The target is a MalT-like TPR region domain-containing protein from Thermogemmatispora aurantia, possibly a single domain of it.

Target sequence: MHHLLTTGQEGAHRRSIRLLDLSAALAQQGRLEEAIHWGMEALKSLEQTRSPRVLQRAIAVEHLLQPWRGESLLTPFTEHLAQLKASLSRGLPVSVAERRAE

The site is helical and rich in arginine. The starting design is a 94-residue minibinder: SPLRELLEAITKELGGYVSNVSVTMTKDGGVYITIETNDDIVITFVSPKVSEETLERKIEEFERLAKELRKELSDEEVEDELIFFLIESFSSLQ

Structure prediction before any mutation:
């Protein structure tokens, strides 16, 4: 797996980027439930692929979602992303638990 | 026209990433952009009313960004970053 990217794996990385972009565009239109649905699908794929590029895009999309940060619908996305940031950074200490609590 | 220039710029820089692009003006004077990816994801975003001057400035920024990114990134990576620039740039208009 880690040594070889198949066409399906490369497609999953690019699809995750596209789903995150779709999420951002939907949020701009005020379609927050749909935006979160696709954002969560992208984060699920990120856990499997461990792509730094997809992680960076997810962080950028989270910044675009800040106007809605008080909405409860956004919480699963921000919490899952926090867990992924800690997991993919390797060697993060206790702060993983702190990010999860946020 | 700035809309035609925007469509041409997107088509020029993203032709390898997308299977279809449309740019139209909304009734309120905004810009409606639809990008269909080659894996059947359709991304649509819309700005509120925007001046021709602002559109022209955004087109120039888009083209400048594309030129700079191609110095460091693959065509696929450039295309991905440009899509995000469009989403970010038009979402923050007025």
């Amino acid at each position: 797996m880690h040594h070889l990217l198949t066409t399906g794996q490369e497609g999953a990385h690019r699809r995750s980027i596209r789903l995150l972009d779709l999420s951002a565009a939907l949020a701009q239109q005020g379609r927050l439930e749909e935006a979160i649905h696709w954002g969560m699908e992208a984060l699920k794929s990120l856990e499997q692929t461990r792509s730094p590029r997809v992680l960076q895009r997810a962080i950028a999309v989270e910044h675009l979602l800040q106007p809605w940060r008080g909405e409860s619908l956004l919480t699963p996305f921000t919490e899952h992303l926090a867990q992924l940031k800690a997991s993919l950074s390797r060697g993060l200490p206790v702060s993983v638990a702190e990010r999860r609590a946020e | 026209s700035p809309l035609r220039e925007l469509l041409e710029a997107i088509t020029k820089e993203l032709g390898g990433y997308v299977s279809n692009v449309s740019v139209t003006m909304t009734k309120d004077g905004g810009v409606y952009i639809t990008i269909e990816t080659n894996d059947d994801i359709v991304i649509t975003f819309v700005s509120p009313k925007v001046s021709e001057e602002t559109l022209e400035r955004k087109i120039e920024e888009f083209e400048r960004l594309a030129k700079e990114l191609r110095k460091e990134l693959s065509d696929e990576e450039v295309e991905d970053e440009l899509i995000f620039f469009l989403i970010e740039s038009f979402s923050s208009l007025q």

Target R14, R15, R18, R53 and R57 supply positive charge, while I17, L19, L22, A24, A25, A60, V61 and L64 offer nonpolar surface. The binder meets the site mainly through strand 3, helix 3 and nearby loops. Structures and outcomes are computed rather than measured, each effect coming from a comparison of predicted interfaces. Every round starts from the baseline, the best design so far.

## Round 1

V42P, F84L and E88N make predicted binding much weaker. The variant cannot be placed reliably. In the baseline, F84 on helix 3 rests against target R57, A60 and L64, whereas V42 and E88 make little or no contact. Leucine may underfill that surface, and proline may distort strand 3.

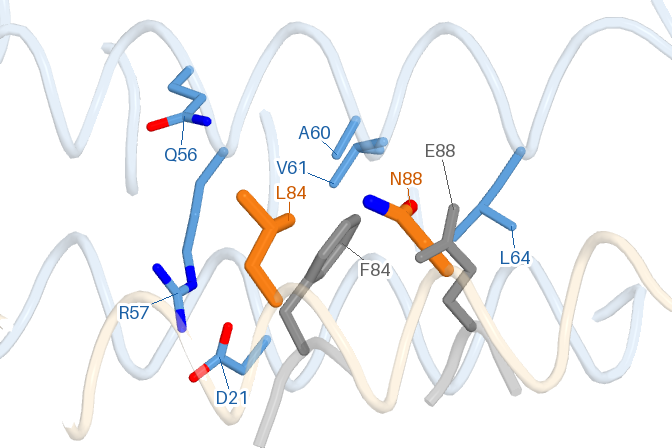
F84L and E88N, with old side chains gray and new ones orange, near target R57, A60 and L64 in blue. These views use one predicted model apiece and draw its polar contacts as dashes; the description keeps to bonds found in a majority of the models.

## Round 2

With N38E, T44M and D80W, predicted affinity falls sharply. No dependable complex emerges. D80 on helix 3 normally lies against target I17 and forms salt bridges with R14 and R53, a space where tryptophan is plausibly too bulky. N38 and T44 also contact the target, so the cause is uncertain.

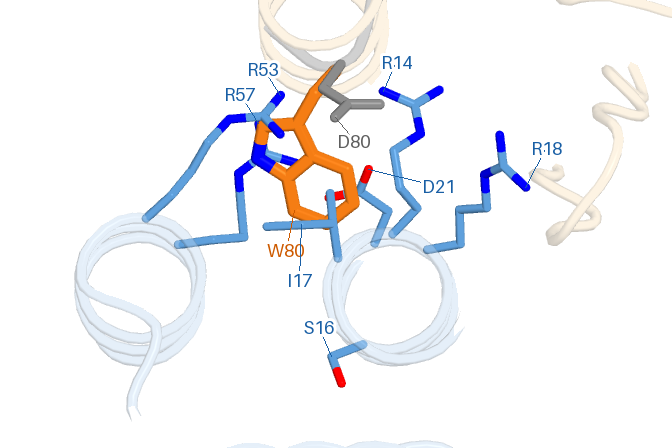
D80W laid onto the baseline pose, among target R14, I17, R53 and R57.

## Round 3

I43L, F45Y and E77Q reduce predicted binding. On strand 3, L43 still meets target D21 and L22, but neighboring I41 loses target L19, and Y45 only grazes target Q28. Q77 loosens the contact with target R53. Small packing losses may be adding up.

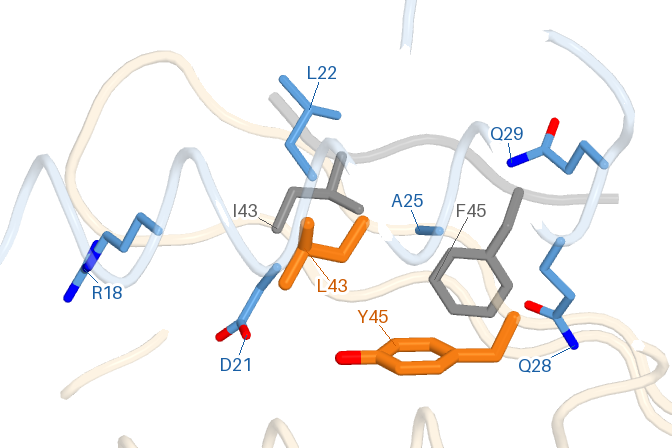
I43L and F45Y beside target D21, L22, A25 and Q28.

## Round 4

Y17E, V42R and K58V improve predicted binding. Loop residue E17 keeps tyrosine's contact with target R14 and adds a salt bridge to it, although binder I83 loses target D21. R42 only brushes target L22, and V58 on helix 2 has no steady contact. Charge pairing is therefore the likeliest explanation, though it is not isolated. All three substitutions enter the baseline.

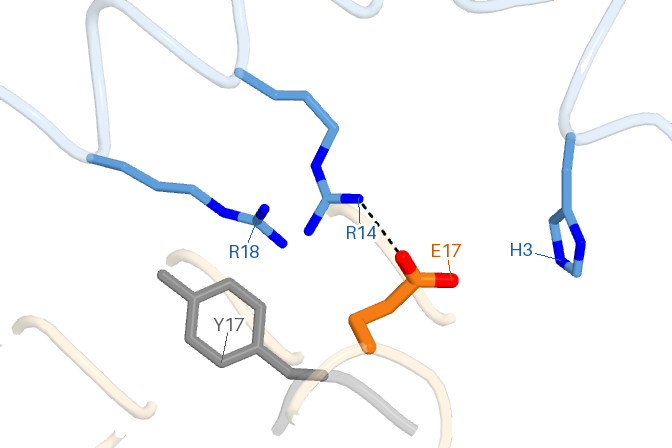
Y17E near target R14 and R18.

## Round 5

T44S, F84L and F90L are strongly disfavored by the calculation. The binder's position becomes uncertain. T44 bonds to target Q29 through the backbone, which serine could also do, and F90 is peripheral. Suspicion falls again on replacing the broad F84 ring over target A60 and L64.

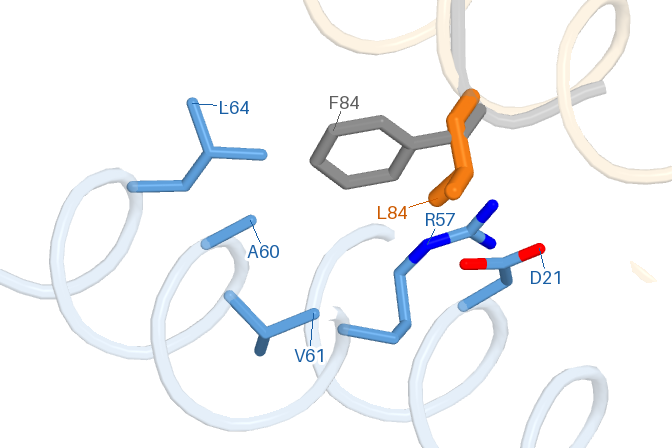
F84L superimposed on the baseline pose, facing target R57, A60, V61 and L64.

## Round 6

After F45H, E79K, D80S and Q94R, the modelled interface deteriorates severely. No clear pose remains. Baseline F45 covers target A25 and Q28, which polar histidine may do less well. The other substitutions remove acids or add bases, probably a poor match for an arginine-rich site.

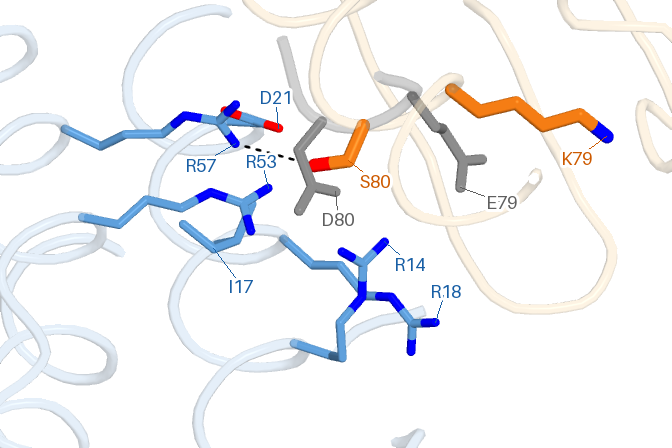
D80S and E79K with target R14, I17, R53 and R57.

## Round 7

Predicted binding is weaker with E17D, I43L, K67R and S91A. The shorter D17 pairs with target R14 and R18 but no longer lies against R14. Binder N38 loses its hydrogen bond to target R18, and I41 loses target R15. As in round 3, leucine at 43 keeps its own contacts yet may unsettle I41.

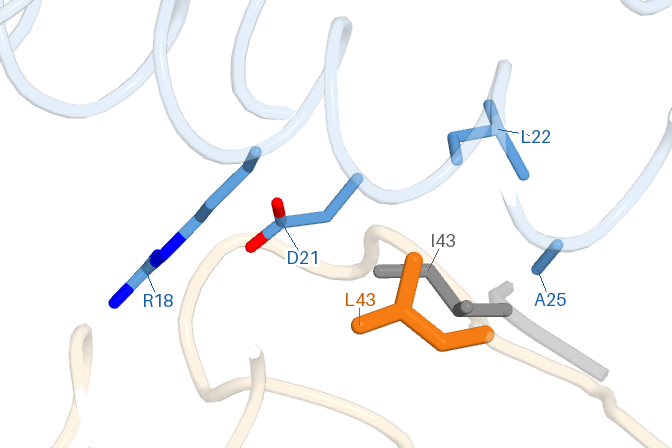
I43L next to target R18, D21, L22 and A25.

## Round 8

N38G, D39K, R42P and E79D greatly reduce predicted binding. The complex is left unresolved. Loop residue D39 forms a salt bridge with target R18 in the baseline, so lysine probably turns attraction into repulsion. Proline at 42 also removes a backbone hydrogen-bond donor from strand 3.

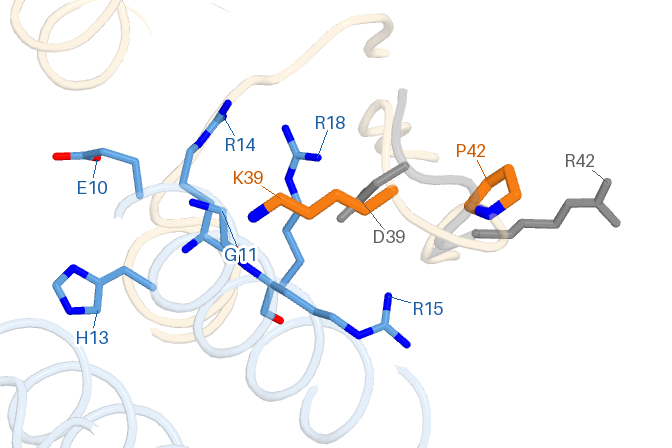
D39K and R42P laid onto the baseline pose, near target R14, R15 and R18.

## Round 9

D39E, F45Y and Q94H bring a steep fall in predicted affinity. No reliable placement survives these mild-looking substitutions. Glutamate may overreach the fit of D39 against target R18, or tyrosine's hydroxyl may sit poorly by target A25, but the contacts do not settle it.

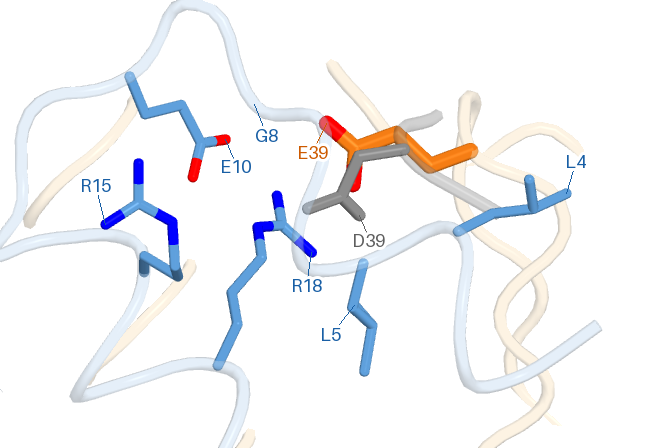
D39E with target E10, R15 and R18.

## Round 10

The calculation heavily disfavors F45L, E79D and Q94L. It finds no convincing arrangement. Of the replaced residues, only F45 has substantial contact, with target A25 and Q28, so losing its flat ring is the most direct suspect.

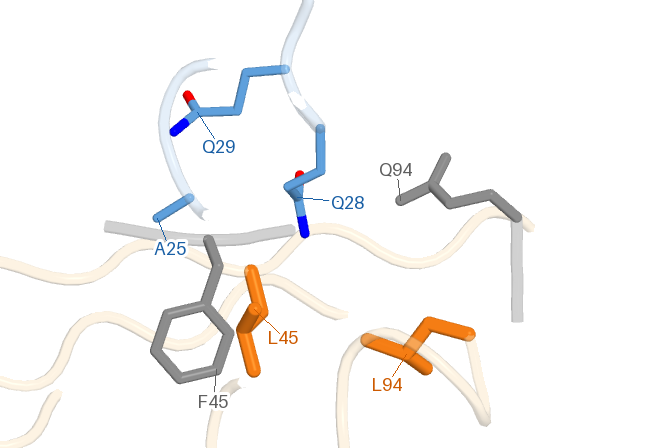
F45L and Q94L overlaid on the baseline pose, by target A25, Q28 and Q29.

## Round 11

E17I, N38Q, D80S and I87P leave predicted binding far weaker. The pose is undetermined. Both E17 and D80 give up the charge that pairs with target R14. Proline probably also disrupts helix 3 where I87 meets target D21 and A24.

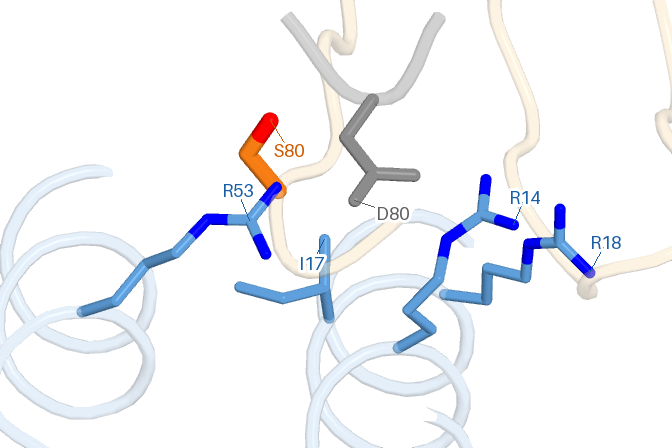
D80S placed on the baseline pose, among target R14, I17, R18 and R53.

## Round 12

With E79K, D80S and F90R, the modelled interface deteriorates greatly. S80 hydrogen-bonds to target R53 and R57, but loses aspartate's salt bridges and its contact with target I17. R90 reaches the backbone of target Q28, while binder V46 loses its own backbone bond to that residue. Serine may be too small, and the added positive charge may be unwelcome.

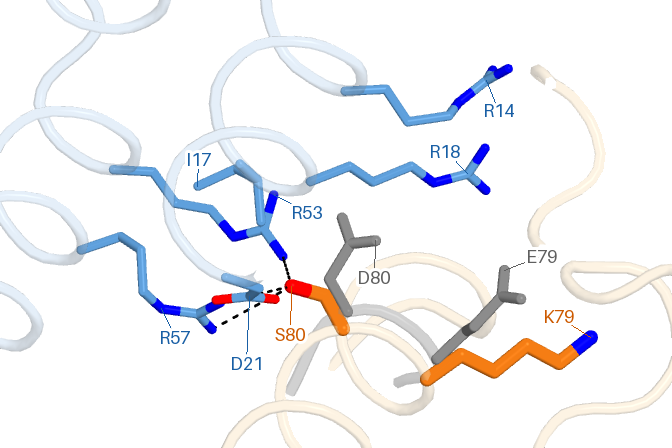
D80S and E79K beside target R14, I17, R53 and R57.

## Round 13

Predicted affinity drops a long way with T37W, R42F, E81A and Q94L. The binder has no settled position. Alanine cannot keep the salt bridge from E81 on helix 3 to target R57, and tryptophan on strand 2 may crowd target R18, where T37 fits. Either could contribute.

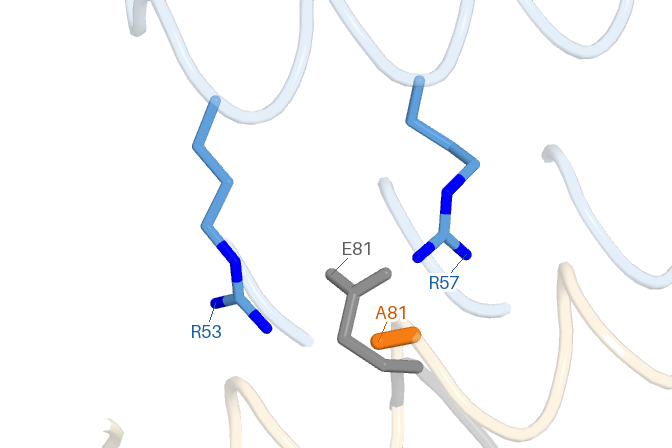
E81A laid onto the baseline pose, opposite target R53 and R57.

## Round 14

Predicted affinity rises with Y32Q, N38P, E77D and D80Q. D77 gains close contact and a salt bridge with target R53, which E77 only skimmed. Q80 gives up aspartate's salt bridges, but stays against target I17 and hydrogen-bonds to the backbone of target R14. Binder F84 now also reaches target V61.

P38 loses the hydrogen bond to target R18, and Q32 remains off the interface. Neither that bond nor a charge at 80 appears essential in this combination, though no single substitution can take the credit. All four carry forward into the baseline.

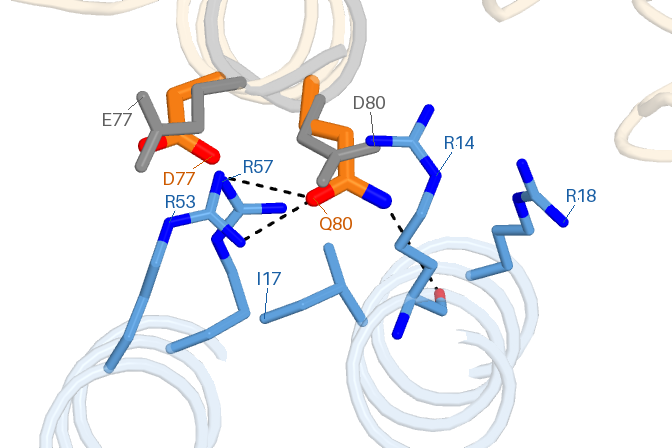
D80Q and E77D among target R14, I17, R53 and R57.

## Round 15

D39T, I41S, I87A and Q94N sharply reduce predicted binding. No trustworthy complex forms. Baseline D39 pairs with target R15 and R18, while I41 nestles among target R15, R18, L19 and L22. The substitutions remove that charge and shrink the nonpolar side chains at 41 and 87, probably weakening both strand and helix contacts.

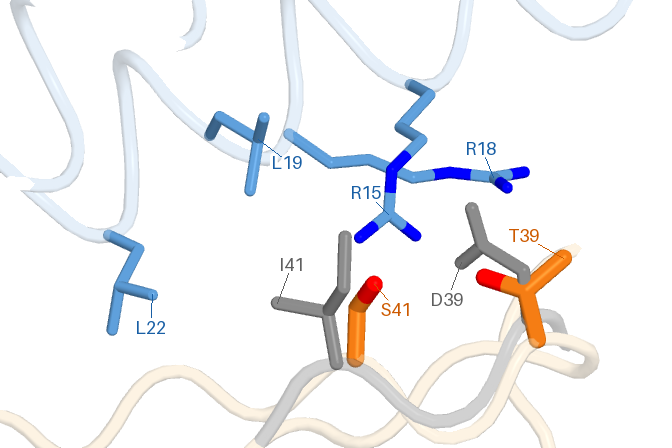
I41S and D39T overlaid on the baseline pose, with target R15, R18, L19 and L22.

## Round 16

E17D, F84M and Q94L are strongly disfavored by the calculation. M84 retains target R57 but loses A60, V61 and L64, and binder Q80 loses its bond to the target R14 backbone. D17 keeps its salt bridges and L94 gains contact with target Q28. The missing ring is thus the likeliest cause, consistent with both F84L variants.

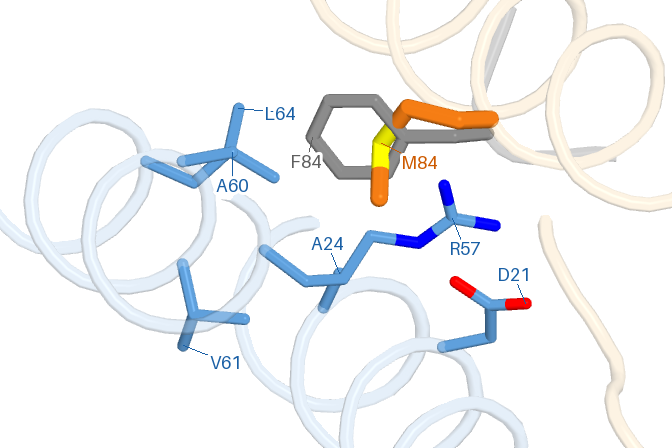
F84M facing target R57, A60, V61 and L64.

## Round 17

T37L, V46H and D77K make predicted binding much weaker. The binder cannot be located with confidence. Lysine puts positive charge where D77 pairs with target R53, suggesting repulsion. Larger side chains at 37 and 46 may also disturb contacts with target R18 and Q28.

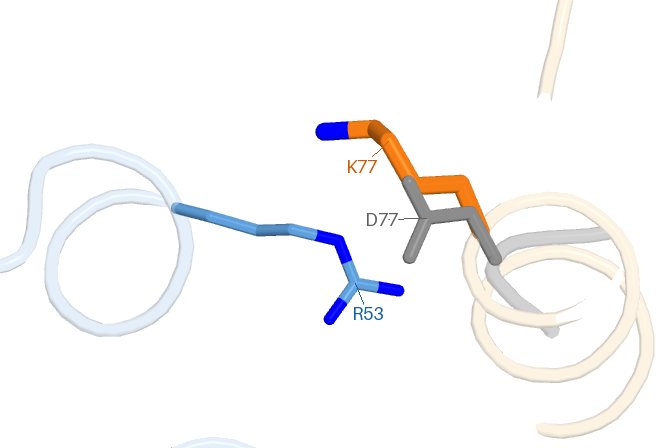
D77K superimposed on the baseline pose, beside target R53.

## Round 18

Under I41V, E81D, I83F and F90M, the modelled interface deteriorates drastically. No credible pose is found. Valine may underfill the space by target L19 and L22, and aspartate may fall short of target R53 and R57, both partners of E81. Effects from the marginal positions 83 and 90 cannot be excluded.

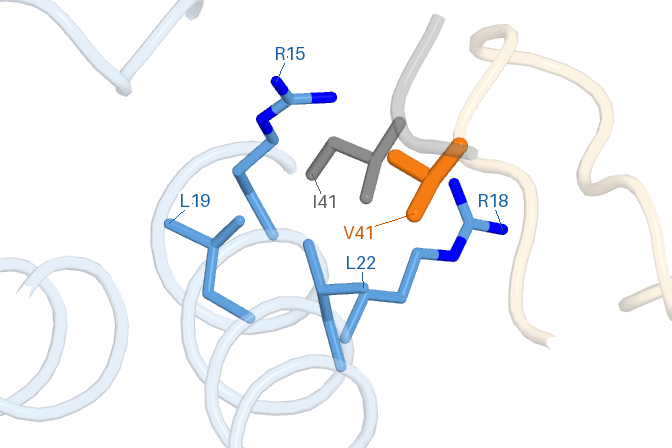
I41V among target R15, R18, L19 and L22.

## The resulting design

The best design combines rounds 4 and 14, carrying Y17E, Y32Q, N38P, V42R, K58V, E77D and D80Q. Its predicted binding is far stronger than that of the start, and its interface is modelled with confidence.

Final sequence: SPLRELLEAITKELGGEVSNVSVTMTKDGGVQITIETPDDIRITFVSPKVSEETLERVIEEFERLAKELRKELSDEDVEQELIFFLIESFSSLQ

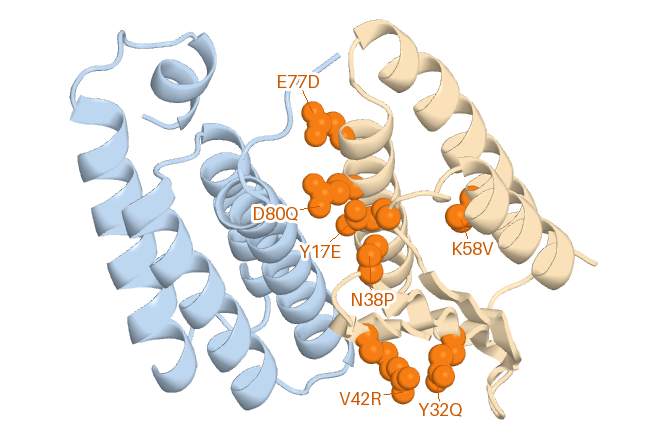
The whole final complex, with the target pale blue, the binder pale orange and side chains that differ from the start as orange spheres.

Because substitutions come in groups, the preferences at each position are inferences. The predictions favor binder acids facing the target's arginines: E17 with R14 and R18, D39 with R15 and R18, E76 with R14, D77 with R53, and E81 with R53 and R57. Binder position 80 accommodates neutral glutamine, which keeps contact with target I17, whereas every variant with serine or tryptophan there fares badly.

They also favor well-fitted nonpolar side chains. On strand 3, I41, I43 and F45 cover the target helix from R15 to Q28, alongside backbone hydrogen bonds from binder T44 and V46. On helix 3, aromatic F84 spans target A60, V61 and L64, and I87 meets target D21 and A24.

The calculation disfavors designs that add positive charge near the arginines, put proline in strand 3 or helix 3, enlarge T37, or replace the interface isoleucines and phenylalanines, even with close chemical relatives.